# Design review: a minibinder for a DUF2750 protein

The target is a DUF2750 domain-containing protein from Bacteroidota.

Target sequence: MKTKKDIENERTKLISGITNQLTLLVDDLQKQKPEKAFTIHVYEENMYWCVNWESTKLWKTDQFLKEYFQVQIWKSSEKYSLEGEHRVEDIFEHLSDQYFLYEGMTIQDLILMTDEIVEKTRAGVLEAVDKEIDSSY

Starting binder sequence: GEIDERAVMEVLRQVEILQEYVDLQMKKISELIEEGSLEALEEAKELLEAVMKNVPLKLEKIKKMIENILENA

The predicted pose of the binder on its target:
Amino acid sequence: MKTKKDIENERTKLISGITNQLTLLVDDLQKQKPEKAFTIHVYEENMYWCVNWESTKLWKTDQFLKEYFQVQIWKSSEKYSLEGEHRVEDIFEHLSDQYFLYEGMTIQDLILMTDEIVEKTRAGVLEAVDKEIDSSY
Amino acid sequence: GEIDERAVMEVLRQVEILQEYVDLQMKKISELIEEGSLEALEEAKELLEAVMKNVPLKLEKIKKMIENILENA
Repeated sequence: MKTKKDIENERTKLISGITNQLTLLVDDLQKQKPEKAFTIHVYEENMYWCVNWESTKLWKTDQFLKEYFQVQIWKSSEKYSLEGEHRVEDIFEHLSDQYFLYEGMTIQDLILMTDEIVEKTRAGVLEAVDKEIDSSY
Repeated sequence: GEIDERAVMEVLRQVEILQEYVDLQMKKISELIEEGSLEALEEAKELLEAVMKNVPLKLEKIKKMIENILENA
């Protein structure tokens, strides 16, 4: 049996845990690949984190381009979903590639897998940084 | 109704993308104007024309995304 305060405490613990570890991850990535200029944007109230870097990909040439790996948690009904997704995006359109998706989670499930979330994000970012965009069409 | 949290974050991200786009284009335009050559001024004009075309289109997309969230709430 969980009170409203118990749920708020668990949510705060989840958010701070992920935020702290993703911030450390970005620091590590910036040391490993300083030319990429890794940064993190955190939207704590929305359980949304973006790891950003300077893209060298060719997407619609000569245009404004954003590249990032997003981690997002959202609630549907009584359970939570967690997603990690790579995006390459201009002002209007994006390409996305989903790296992980977990559904039917409780907050405690997510707290217990925080280390796994961060390591999957690290692997996803390192893979995404060097991945070529299919521009054949 | 219940707000679609995932959709709200998508809207916020698209607003920030628009902000970043405008900031970067205005910075480029300012630098070209400071350079001041005829070629630089022509390029600044072309960039400004692109901004004038793209911003209203992006705003309309963002508005429609918000309307969809409200309709599904």

All structures and binding outcomes here are computed predictions, with no measurements behind them.

## 1. R13W and L24A

With R13W and L24A, both in the binder's first helix, predicted affinity increases over the starting design. R13 rests only on target Y68, whereas the tryptophan spreads across target H41, Y43, Y48, C50 and Y68 and hydrogen-bonds to Y68. A24 keeps the leucine's contact with target F64. The largely aromatic patch plausibly prefers a nonpolar partner to arginine, although neither mutation is tested alone. This variant becomes the incumbent.

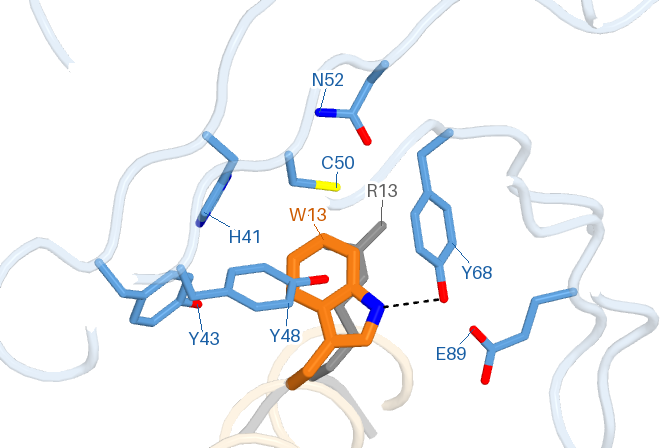
R13W beside target H41, Y43, Y48, C50 and Y68, with the old side chain gray, the new one orange and target residues blue. Here and below, any dashes link polar atoms that lie close in one sampled model; the text goes by what most predictions agree on, which may be fewer bonds.

## 2. Y21F

Y21F, in the first helix, sends computed binding sharply down. Phenylalanine lies against target F64 and I91 just as tyrosine does, but binder W13 loses target H41, and binder I17 loses target K66 and E89. The missing hydroxyl has no identified hydrogen-bond partner, so the local contacts do not explain so large a drop. The incumbent keeps Y21.

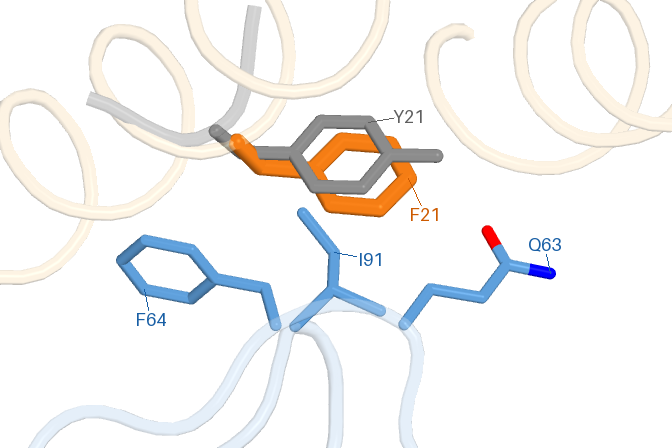
Y21F with target Q63, F64 and I91.

## 3. L47F

L47F, in the second helix, leaves predicted affinity essentially unchanged. The leucine only grazes target Q63, and the larger ring makes fuller contact with it. Extra nonpolar surface against a polar residue at the rim seems to offer little, and the mutation is not kept.

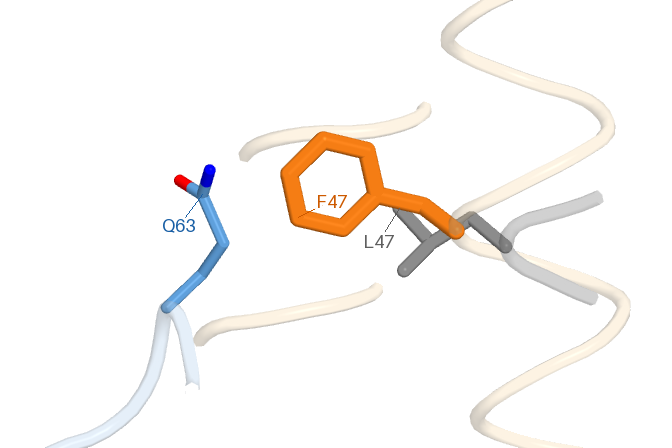
L47F next to target Q63.

## 4. Y21E, N54L and K58S

Combining Y21E in the first helix with N54L and K58S in the second is far inferior by the score. In the incumbent, Y21 covers target F64 and I91, N54 meets target F92, and K58 lies along target I91 and F92 while hydrogen-bonding to the I91 backbone. The variant cannot be placed reliably, so its contacts are unknown. A carboxylate facing hydrophobic residues is one possible cause, but the effects cannot be separated. The incumbent stands.

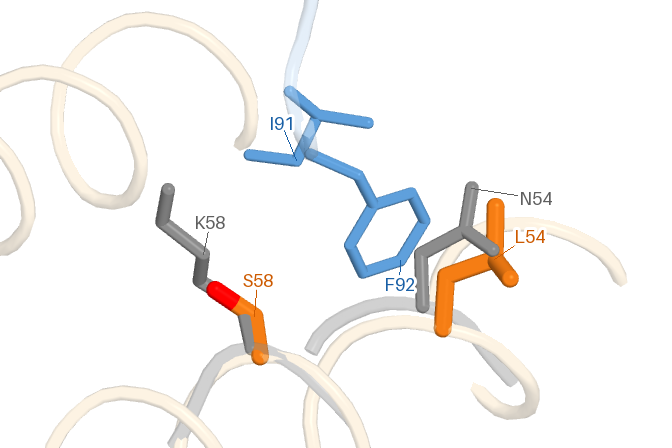
N54L and K58S near target I91 and F92, with the variant overlaid on the earlier design's pose.

## 5. Y21H

Predicted affinity decreases steeply with Y21H. Histidine touches target L65 instead of F64 and I91, and the binder shifts. New contacts form, including a hydrogen bond from binder R6 to target Q72, but binder A24 leaves target F64 and binder N54 leaves target F92. The smaller, more polar ring appears unable to hold the helix in its former place. Y21 stays.

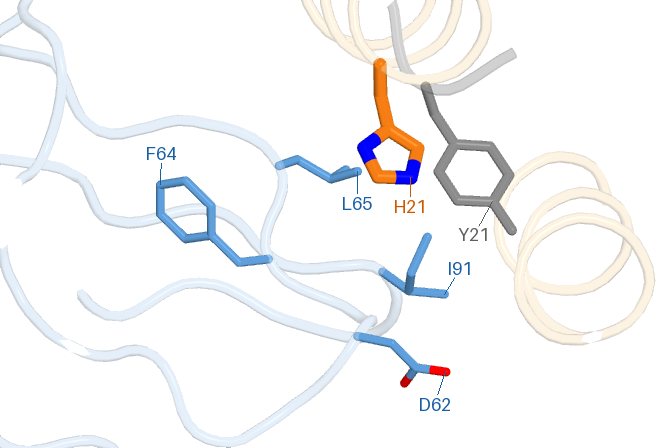
Y21H among target D62, F64, L65 and I91.

## 6. L47R

L47R is expected to hurt binding. Where leucine brushes target Q63, arginine reaches target T61 and hydrogen-bonds to the backbone of target K60. Binder E20 and Q25 also gain hydrogen bonds, to target T56 and the T61 backbone respectively, while binder A24 loses target F64. These polar contacts may not repay the cost of displacing water and loosening hydrophobic packing. The incumbent retains L47.

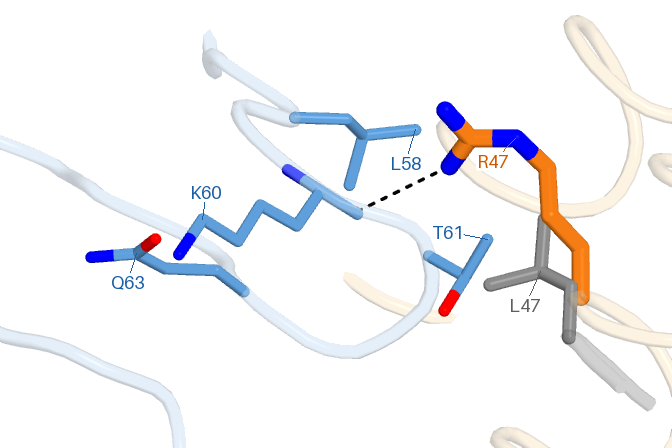
L47R with target L58, K60, T61 and Q63.

## 7. R6I, L12F and E16L

Computed binding goes far down when R6I, L12F and E16L enter the first helix together. I6 still touches target W74 but cannot form the arginine's salt bridge to target E83. F12 stays on target Y43, position 16 moves its packing from target H41 to Y43, and binder W13 also loses H41. The broken salt bridge is a reasonable suspect, though this variant does not isolate it. None of the mutations is kept.

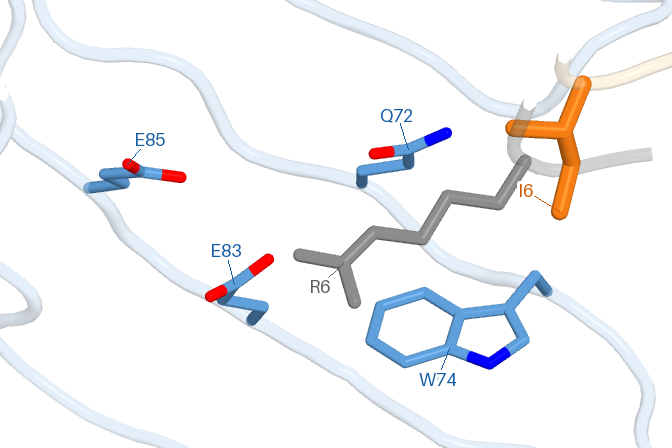
R6I beside target Q72, W74, E83 and E85.

## 8. R6A

R6A alone causes a large decrease in predicted affinity. Arginine supplies both a long side chain against target W74 and a positive charge for target E83. Alanine has neither feature, and no dependable binding arrangement emerges. This suggests that R6 is an anchor, and it remains in the incumbent.

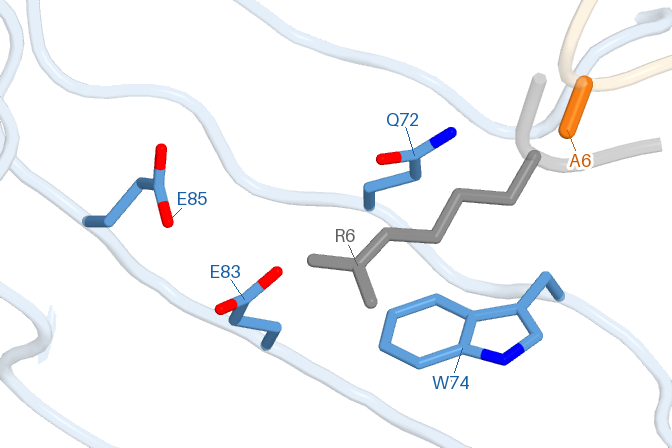
R6A with target Q72, W74, E83 and E85.

## 9. M9W, L12W and K58W

The variant carrying M9W, L12W and K58W is markedly inferior by the score. In the incumbent's first helix, M9 nestles among target Y43, N46 and Y48 and L12 leans on Y43, while K58 in the second helix meets target I91 and F92. The variant's placement is too uncertain to assign contacts. The bulky rings may overcrowd the interface, but no single one can be blamed. The incumbent is unchanged.

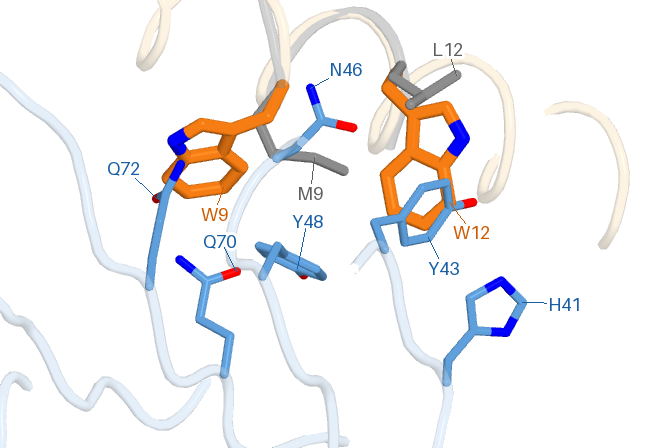
M9W and L12W near target Y43, N46, Y48 and Q72.

## 10. R6L, M9T and W13M

Together, R6L, M9T and W13M are expected to hurt binding severely. L6 keeps target W74 but gives up the salt bridge to E83. T9 touches target Y48 and Q72, losing the methionine's contacts with Y43 and N46. M13 retains only target Y48 and Y68 from the tryptophan's footprint. The result fits a need for R6, although the other mutations may contribute. All are discarded.

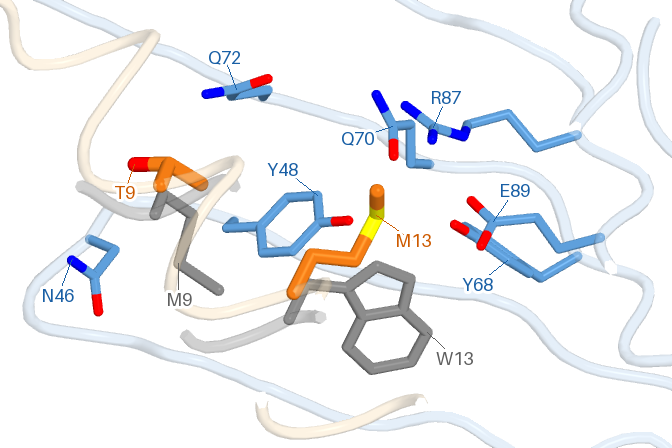
W13M and M9T with target N46, Y48, Y68 and Q72.

## 11. M9Q and K58L

Pairing M9Q with K58L drives computed binding down by a wide margin. The model finds no trustworthy position for this binder. Glutamine puts a polar amide where methionine lies against target Y43 and Y48, and leucine cannot reproduce the lysine's hydrogen bond to the target I91 backbone. Either change could matter, and neither is carried forward.

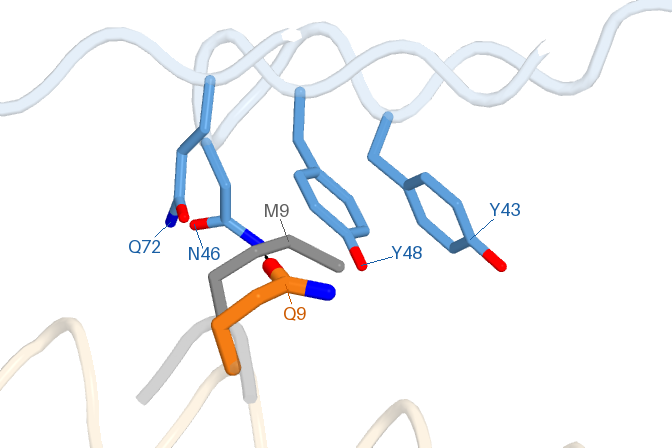
M9Q among target Y43, N46, Y48 and Q72.

## 12. W13I

Predicted affinity increases with W13I. Isoleucine touches only target Y48, giving up the tryptophan's wider packing and its hydrogen bond to target Y68, while binder M9 gains target Q72. The contacts do not readily explain the gain. A compact hydrophobic side chain may simply let the helix sit more comfortably against the target's strands. This variant, carrying I13 and A24, becomes the incumbent.

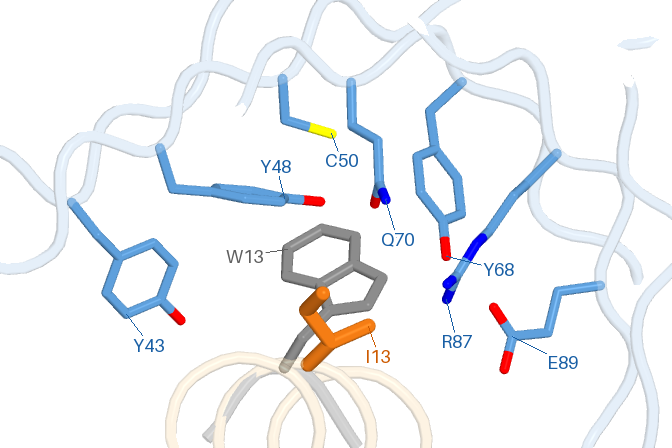
W13I beside target Y43, Y48, C50 and Y68.

## 13. Q14K

Q14K, in the first helix, is inferior by the score to the new incumbent. The glutamine's hydrogen bond to target E89 gives way to a salt bridge with E89 and a hydrogen bond to target H94, but the lysine also sits close to positively charged target R87. Elsewhere, binder I17 trades target K66 for F64, binder L18 gains target I91, and binder K58 loses target F92. Repulsion from R87 may outweigh the new pairing in this arrangement. The variant is set aside.

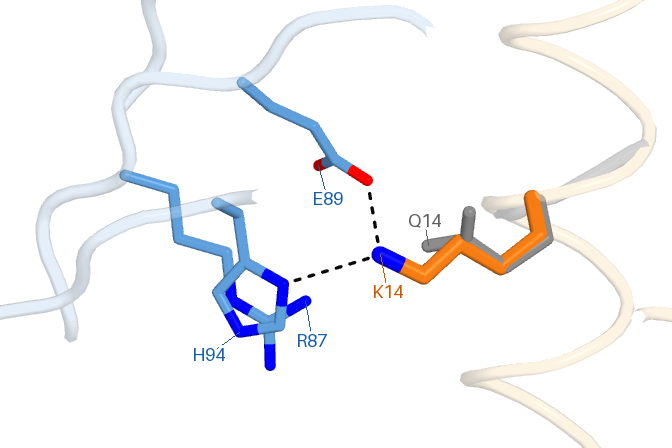
Q14K with target R87, E89 and H94.

## 14. L12K

Computed binding goes down with L12K. Lysine exchanges the leucine's packing against target Y43 for a hydrogen bond to target N46. Binder M9 also loses target Q72, and binder E16 loses a hydrogen bond to target H41. Nonpolar cover for Y43 seems more valuable than the new polar contact, so L12 stays.

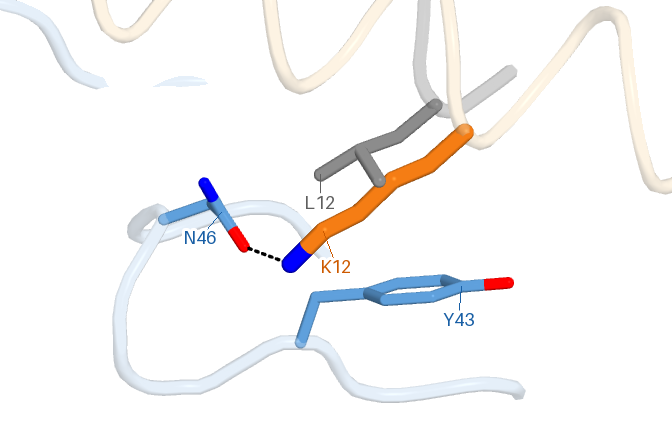
L12K next to target Y43 and N46.

## 15. K58A

K58A on its own decreases predicted affinity. Alanine scarcely reaches target I91 and F92, and the lysine's hydrogen bond to the I91 backbone disappears. Binder N54 picks up I91, while binder I17 loses target K66. The short side chain probably leaves the target loop poorly covered in this setting. The incumbent holds.

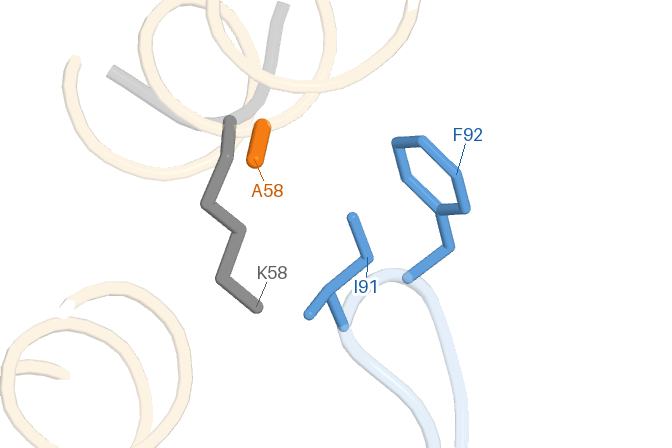
K58A facing target I91 and F92.

## 16. Q14K and E20D

Q14K with E20D, both in the first helix, is expected to hurt binding. K14 again pairs with target E89 and hydrogen-bonds to target H94, still near the like charge of R87. The shorter D20 preserves the contact with target F64 and the salt bridge to target K66, but neither it nor binder I17 now packs against K66. Shortening the acid apparently does not relieve the lysine's repulsion, and the pair is not adopted.

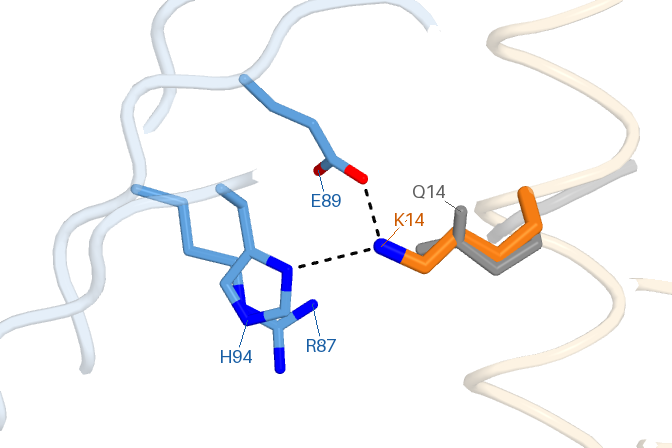
Q14K beside target R87, E89 and H94.

## 17. Q14K, E20D and K58A

With Q14K, E20D and K58A combined, computed binding goes up. Where Q14 only hydrogen-bonds to target E89, K14 forms a salt bridge with it, lies against E89 and I91, and hydrogen-bonds to the backbone of target D90 and F92. It is now clear of target R87. A58 loses the lysine's backbone hydrogen bond but sits against I91 and F92, and D20 keeps the glutamate's contacts with target F64 and K66. Binder I13 gains target Y43 and Y68, binder E5 gains target W74, and binder E16 loses its hydrogen bond to target H41.

Only K58A separates this variant from variant 16, yet alone it is unfavorable, so its effect depends on context. A plausible reading is that removing K58 frees the target loop for K14, drawing that lysine away from R87. Whether E20D is needed is untested. This variant becomes the incumbent.

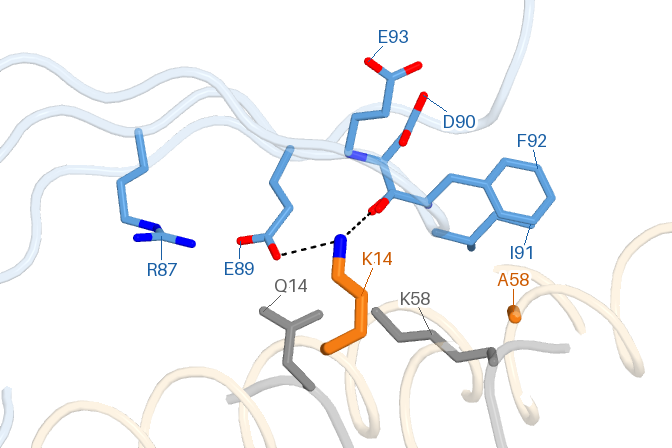
Q14K and K58A with target R87, E89, D90, I91 and F92.

## The resulting design

Variant 17 is the best design overall, with predicted affinity far above that of the start and a confidently modelled interface. Relative to the starting binder, it carries R13I, Q14K, E20D, L24A and K58A.

Final binder sequence: GEIDERAVMEVLIKVEILQDYVDAQMKKISELIEEGSLEALEEAKELLEAVMKNVPLALEKIKKMIENILENA

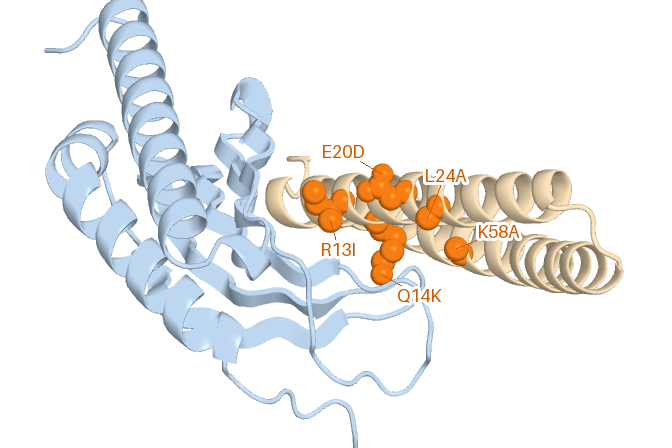
The whole final complex, with the target pale blue, the binder pale orange and side chains that differ from the start as orange spheres.

## What this target wants from a binder

The predictions favor a first helix that lays nonpolar side chains over the target's aromatic residues, with complementary charges alongside. At binder position 6 they favor arginine, which meets both target W74 and E83; every variant replacing it fares much worse. Target Y43, Y48 and Y68 are best served by the medium-sized hydrophobic binder residues M9, L12 and I13, although the evidence for M9 comes only from combined mutations. Position 21 calls for tyrosine against target F64 and I91, since even phenylalanine falls far short. Binder acids at positions 10 and 20 pair with target R87 and K66, though the need for those charges is untested.

At the target loop from D90 to F92, the predictions favor a single lysine from binder position 14 or 58. The best arrangement found is K14 with A58, in a design that also carries D20, while second-helix N54, L57 and K61 engage target F92. Variants with lysine at both positions, or at neither, do worse.

The predictions argue against adding several bulky rings at once, and against trading hydrophobic packing for new polar contacts at binder positions 12 and 47. They also caution against judging a side chain by the breadth of its contacts, or dismissing a mutation before trying it with changes to neighbors that reach the same part of the target.